Engineer: The target is a bacterial DUF503 domain-containing protein: MIIGTAKIHLYANWVHSLKEKRMIAKSVISKTKNKFNVSIAEVEMQDVHQSIIIGIACVSNSTKQADSIIQNVVNYIEGNTEAIVQNIETEII

The starting nanobody, numbered sequentially, is: EVQLVESGGGLVQAGGSLRLSCAASGFRVIFFHFDWYRQAPGKQRVVVASIYFTNILEYSNSVKGRFTISRDNAKNTVYLQMNSLKPEDTAVYYCAASQYLPDGSEETYWGQGTQVTVSS

Predicted starting complex, target first:
Amino acid sequence: MIIGTAKIHLYANWVHSLKEKRMIAKSVISKTKNKFNVSIAEVEMQDVHQSIIIGIACVSNSTKQADSIIQNVVNYIEGNTEAIVQNIETEII
Amino acid sequence: EVQLVESGGGLVQAGGSLRLSCAASGFRVIFFHFDWYRQAPGKQRVVVASIYFTNILEYSNSVKGRFTISRDNAKNTVYLQMNSLKPEDTAVYYCAASQYLPDGSEETYWGQGTQVTVSS
């Protein structure tokens, strides 16, 4: 069993409240769930209004398949939000 | 605009080492899969080393244990460390960057290549 993971740091410089930040996080998560069969949630810095840390996991039977899924998900998120991807951490377990 | 520029090629004696660089501009290397290809005179271009989006590494059997691919996201550059070079490693080396597009197709960018010549 192979598990692909990513942690994505999004930065939203225009956000002024935790309510606005949570709306953005919810939109990213909802859109991604509608497109991909992955586990996705906000995992860190929930109390910091300009930072949105998204965690993603997929299950696969091959490391290359897991890599492809994670790359597609990350590229989708980057192309479907105005927030800037500041960092990406990935791991295949 | 998107550009890949290879450097670090040259003439080296058998048993020597070279480090190739692939400097990217117009995109961030962190988002891409990278391959090093080589093309010897009269031969087809073949992949010798790969670094995947999640940093999985692959090597052709002919270079395993001698070549190492790596990525430096801060310098936006991918490297190929080539050790224990042999005359059969003589080729033009190309850097290629690939990503999946939303429609499922793959987009690939190529550098112009750098010559590596290994003399006996």
């Amino acid at each position: 069993m192979i598990i692909g993971t990513a942690k994505i740091h999004l930065y939203a410089n225009w956000v002024h409240s935790l309510k606005e930040k949570r709306m953005i996080a919810k939109s990213v998560i909802s859109k991604t769930k509608n497109k991909f069969n992955v586990s996705i949630a906000e995992v860190e810095m929930q109390d910091v209004h300009q930072s949105i840390i998204i965690g993603i996991a997929c299950v696969s039977n091959s490391t290359k398949q897991a890599d492809s899924i994670i790359q597609n998900v990350v590229n989708y998120i980057e192309g479907n939000t105005e927030a800037i991807v500041q960092n990406i951490e990935t791991e295949i377990i | 605009e998107v550009q890949l520029v290879e450097s670090g090629g040259g003439l080296v004696q058998a048993g020597g080492s070279l480090r190739l660089s692939c400097a990217a501009s117009g995109f961030r290397v962190i988002f891409f899969h990278f391959d090093w290809y080589r093309q010897a005179p009269g031969k087809q271009r073949v992949v010798v080393a790969s670094i995947y989006f999640t940093n999985i590494l692959e090597y052709s059997n002919s270079v395993k244990g001698r070549f190492t691919i790596s990525r430096d996201n801060a310098k936006n550059t991918v490297y190929l460390q080539m050790n224990s070079l042999k005359p059969e490693d003589t080729a033009v080396y190309y850097c290629a960057a690939s990503q999946y597009l939303p429609d499922g197709s793959e987009e690939t960018y190529w550098g112009q290549g750098t010559q590596v010549t290994v003399s006996s």

Analyst: All structures and binding outcomes here are computer predictions, not measurements.

Engineer: What comes of I to M at position 30, in CDR1, and Q to R at position 99, in CDR3?

Analyst: Computed binding goes up, and this candidate becomes the parent. M30 keeps the contact with target I88 and adds N87, while the positive R99 forms a salt bridge with target E78. Either replacement could be responsible.

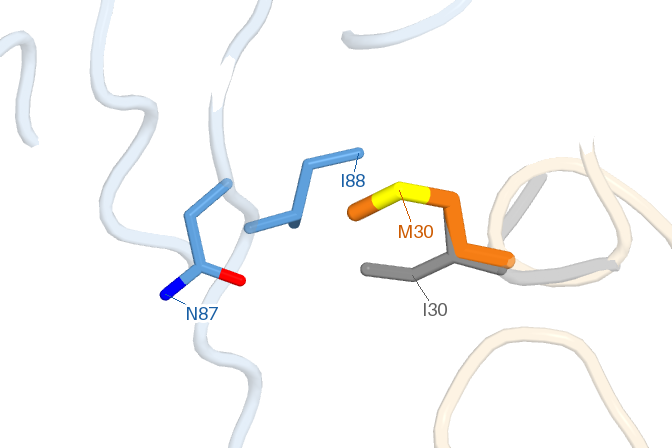
I to M at position 30, with the old side chain gray, the new one orange, and target N87 and I88 blue. Throughout, dashed lines are the polar contacts of just the one model drawn; a bond that most other predictions lack is treated as absent in the text.

Engineer: And F to G at position 31, S to L at position 98 and Y to L at position 100?

Analyst: The modelled interface deteriorates. Glycine gives up F31's packing against target V74, E78, V85 and I88, a likely cost. Position 98 still only grazes the target, and L100 keeps the backbone hydrogen bond to target N75.

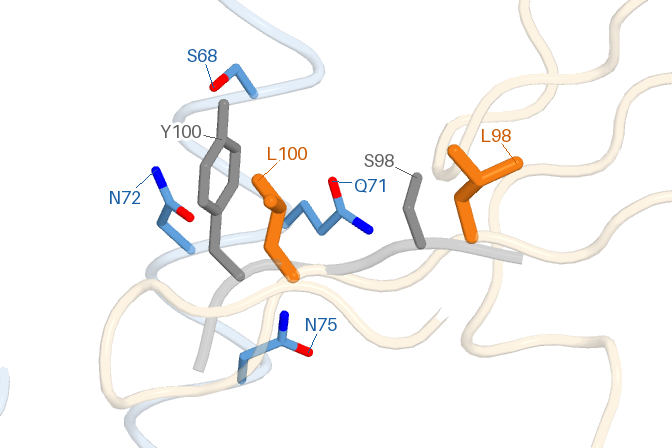
Y to L at position 100 and S to L at position 98, with target S68, Q71, N72 and N75.

Engineer: What about R to T at position 28, M to I at position 30 and F to L at position 31?

Analyst: These are expected to reduce affinity. T28 loses arginine's hydrogen bond to the target's V85 backbone, and I30 lets go of target N87. L31 gains a backbone bond to target N75 but leaves the hydrophobic patch that phenylalanine covers.

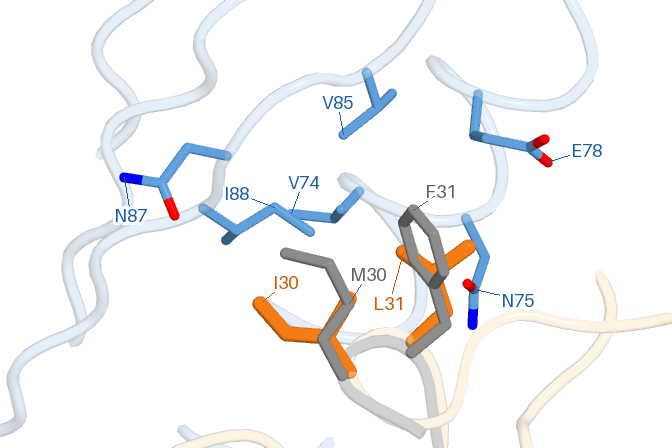
F to L at position 31 and M to I at position 30, with target V74, N75, E78 and I88.

Engineer: In CDR2, Y to R at position 52 and I to R at position 56?

Analyst: That candidate is inferior by the score. R52 forms a salt bridge with target D67, but target K64 loses both its tyrosine contact and its bridge to binder E58. Extra positive charge may sit poorly near that lysine.

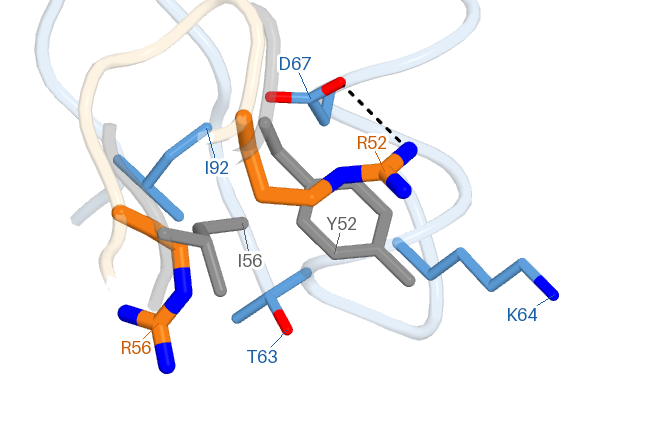
Y to R at position 52 and I to R at position 56, with target T63, K64 and D67.

Engineer: How do F to S at position 31 and F to Y at position 53 fare?

Analyst: Computed binding drops sharply, and the nanobody cannot be placed reliably. In the parent both rings lie against target V74 and I88, so more polar side chains plausibly suit that surface badly.

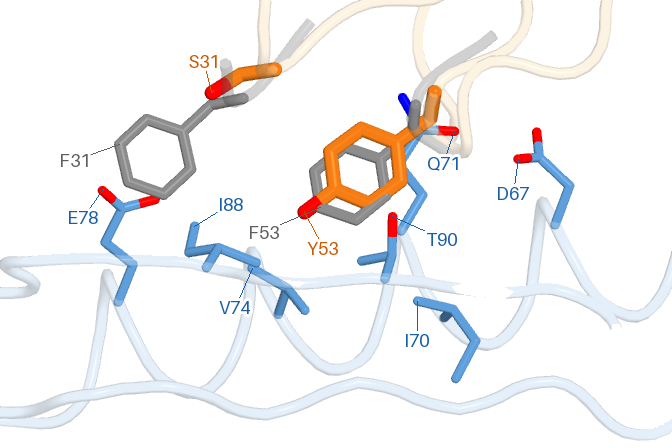
F to Y at position 53 and F to S at position 31, with target I70, V74 and I88.

Engineer: And R to S at position 28 with I to R at position 56?

Analyst: Predicted binding goes down. Serine loses the bond to target V85. R56 still touches target T63, but the bridge from binder E58 to target K64 disappears again, suggesting that this arginine disturbs the pair.

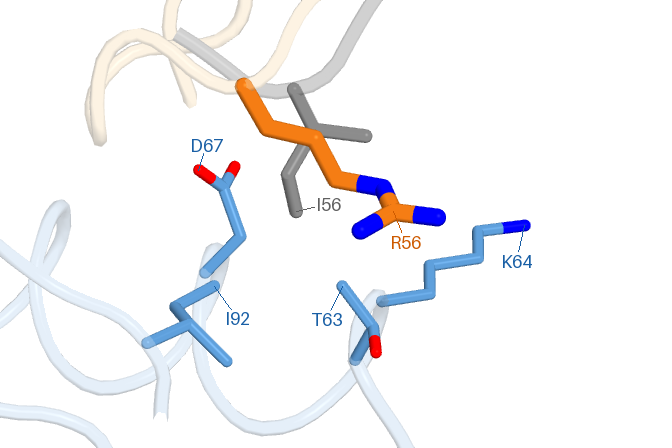
I to R at position 56, with target T63, K64, D67 and I92.

Engineer: What of F to V at position 31, Y to L at position 52 and F to M at position 53?

Analyst: The candidate is far inferior by the score, with no dependable binding arrangement. Three aromatic rings leave the interface together, and hydrophobic character alone apparently cannot stand in for them all.

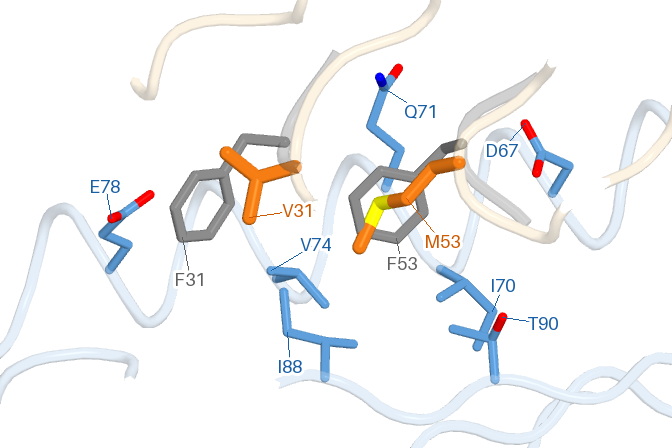
F to M at position 53 and F to V at position 31, with target I70, V74 and I88.

Engineer: F to L at position 31 and I to K at position 56?

Analyst: The modelled interface deteriorates greatly. L31 keeps target E78 but loses V74, V85 and I88, while K56 stays against target T63. Binder Y100 also loses its backbone bond to target N75, so the damage may extend beyond the replaced residues.

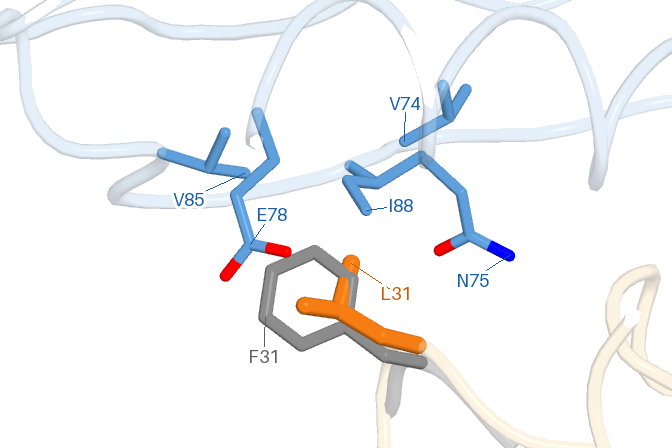
F to L at position 31, with target V74, E78, V85 and I88.

Engineer: What follows from M to R at position 30 and Y to S at position 100?

Analyst: The pair is expected to enhance affinity and is carried forward. R30 trades packing against target N87 and I88 for a hydrogen bond to T90. S100 gives up target N72 but retains the backbone bond to N75, which needs no ring. The new bond may help, though neither replacement is isolated.

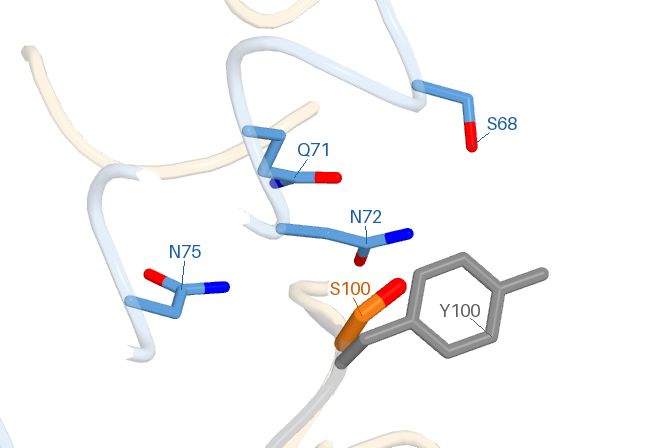
Y to S at position 100, with target S68, Q71, N72 and N75.

Engineer: Then I to T at position 56 and S to V at position 100?

Analyst: Computed binding falls steeply. In this parent I56 touches target T63, D67 and I92, whereas the smaller, polar threonine reaches only T63. V100 keeps its backbone bond, so lost packing is the more visible explanation.

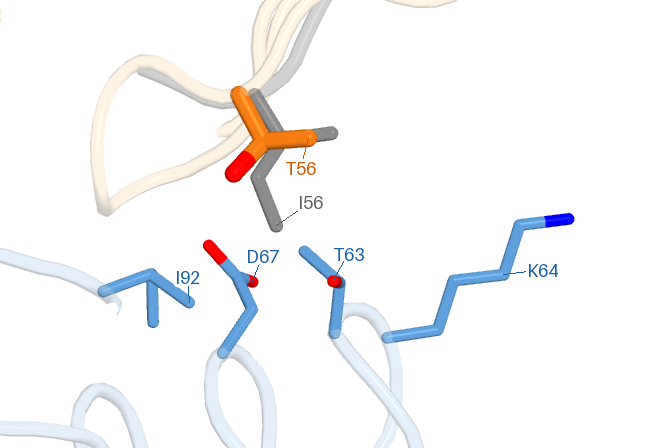
I to T at position 56, with target T63, D67 and I92.

Engineer: How about Y to G at position 52 and S to Y at position 100?

Analyst: A large loss of affinity is expected. Glycine removes the ring lying against target K64 and D67. Y100 only brushes the target here and lacks the backbone bond to target N75, and binder R30 loses its bond to target T90.

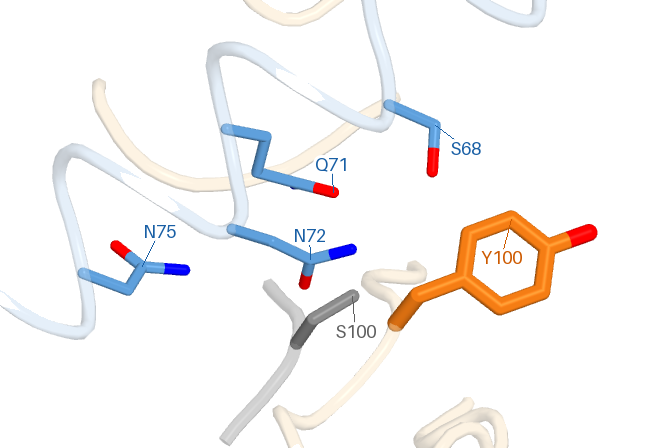
S to Y at position 100, with target S68, Q71, N72 and N75.

Engineer: And V to F at position 29 with Y to G at position 52?

Analyst: By the score, it is inferior to the parent. Neither residue at 29 makes a lasting target contact. Removing Y52 again sacrifices its packing, a probable cause, and binder R28 and R30 lose their hydrogen bonds.

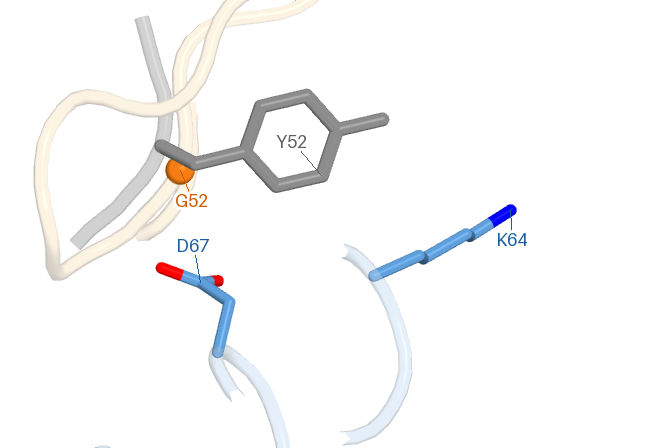
Y to G at position 52, with target K64 and D67.

Engineer: What about V to F at position 29, F to L at position 31 and S to Y at position 100?

Analyst: The modelled interface improves, giving a new parent. L31 exchanges packing against target V85 and I88 for an E78 contact and backbone bonds to Q71 and N75. Y100 hydrogen-bonds to target S68 and lies along Q71, N72 and N75, while binder H33 engages target Q71. F29 has no stable contact, and R30's hydrogen bond and R99's salt bridge vanish. Each replacement also appears in an inferior candidate, so the benefit seems to depend on context.

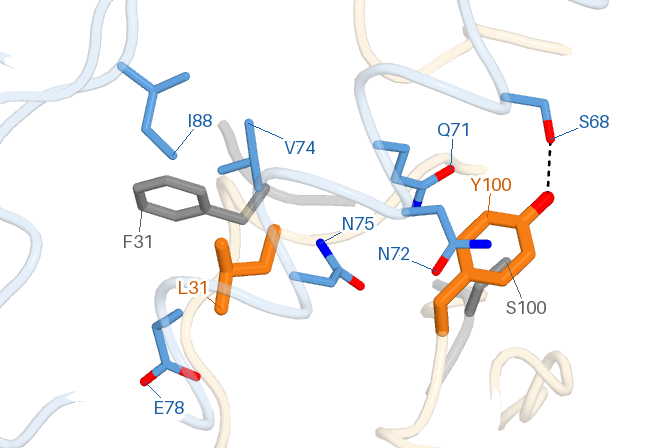
F to L at position 31 and S to Y at position 100, with target S68, Q71, N75 and E78.

Engineer: R to M at position 30, Y to L at position 52 and S to E at position 105?

Analyst: Computed binding is essentially unchanged, and the parent stays. M30 touches target I88 as arginine does, L52 retains target D67 but not K64, and position 105 in CDR3 remains unengaged. Leucine may supply enough bulk at 52.

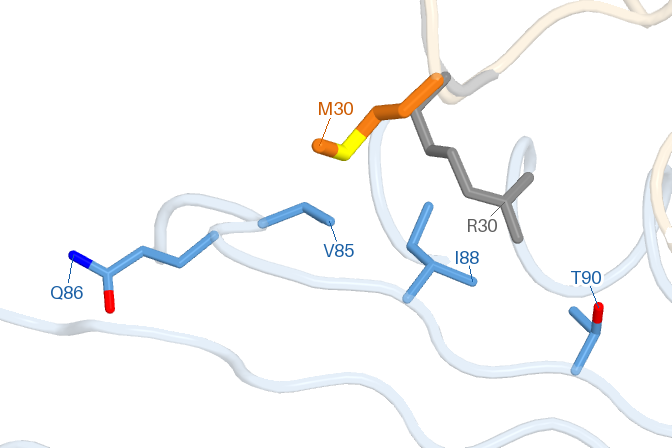
R to M at position 30, with target V85, Q86, I88 and T90.

Engineer: And F to Y at position 53 with N to R at position 55?

Analyst: Predicted binding plunges, leaving no trustworthy pose. The parent's F53 nestles among target I70, Q71, V74, I88 and T90, where an added hydroxyl may not fit. N55 only skims target D67, but arginine there could also be at fault.

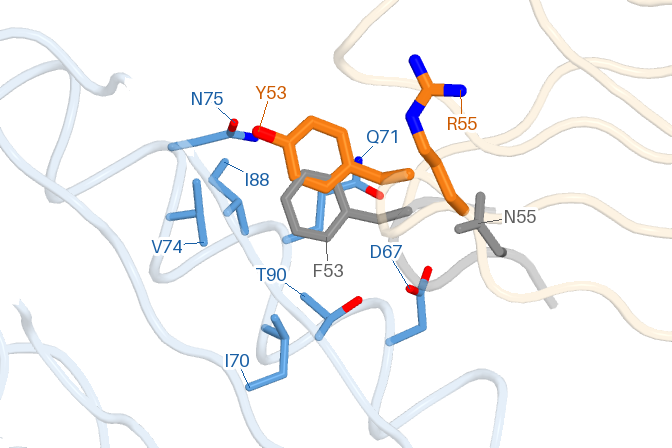
F to Y at position 53 and N to R at position 55, with target D67, I70, V74 and I88.

Engineer: What of R to T at position 28, Y to G at position 52 and R to Q at position 99?

Analyst: These are expected to reduce affinity greatly. The bond to target V85 and the packing against K64 and D67 go together, and binder R30 and L31 also shed contacts. Position 99 is marginal to the interface either way.

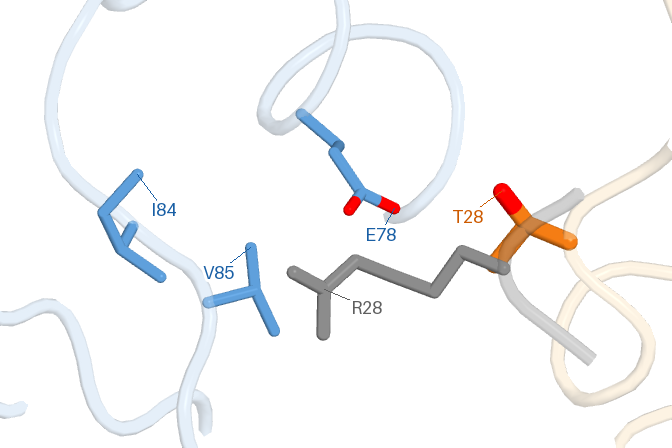
R to T at position 28, with target E78, I84 and V85.

Engineer: How do Y to V at position 52, T to R at position 54 and E to D at position 58 fare?

Analyst: The modelled interface deteriorates severely, and no reliable placement emerges. The parent's T54 hydrogen-bonds to target D67 and fits against I70, T90 and I92, probably leaving little room for arginine. Shorter side chains at 52 and 58 might also miss target K64.

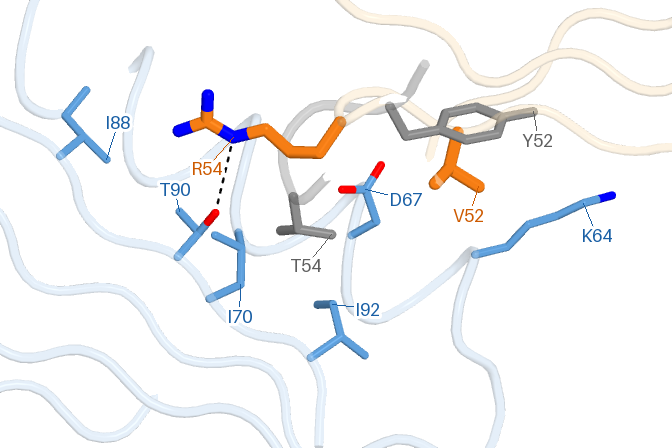
T to R at position 54 and Y to V at position 52, with target K64, D67, I70 and I92.

Engineer: Which candidate is best overall?

Analyst: The one carrying V to F at position 29, I to R at position 30, F to L at position 31 and Q to R at position 99. It is far superior to the start by the score, with a confidently predicted interface: EVQLVESGGGLVQAGGSLRLSCAASGFRFRLFHFDWYRQAPGKQRVVVASIYFTNILEYSNSVKGRFTISRDNAKNTVYLQMNSLKPEDTAVYYCAASRYLPDGSEETYWGQGTQVTVSS

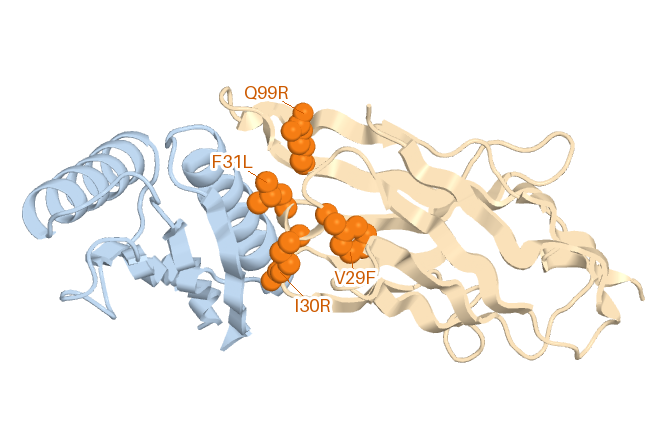
The final complex, with the target pale blue, the binder pale orange and side chains that differ from the start as orange spheres.

Engineer: What does this target want from a binder?

Analyst: The predictions favor a CDR2 with phenylalanine at 53 on the target's hydrophobic patch, a small hydrogen-bonding threonine at 54, a bulky uncharged residue at 52, isoleucine at 56 and glutamate at 58 facing target K64. They also favor R28 reaching the target's V85 backbone, and L31, H33 and Y100 together hydrogen-bonding along the target helix from S68 to N75. Position 30 is more tolerant. Although the replacements always come in groups, the pattern argues against glycine at 52, tiny residues at 31, positive or polar residues at 56, and replacing R28, F53 or T54.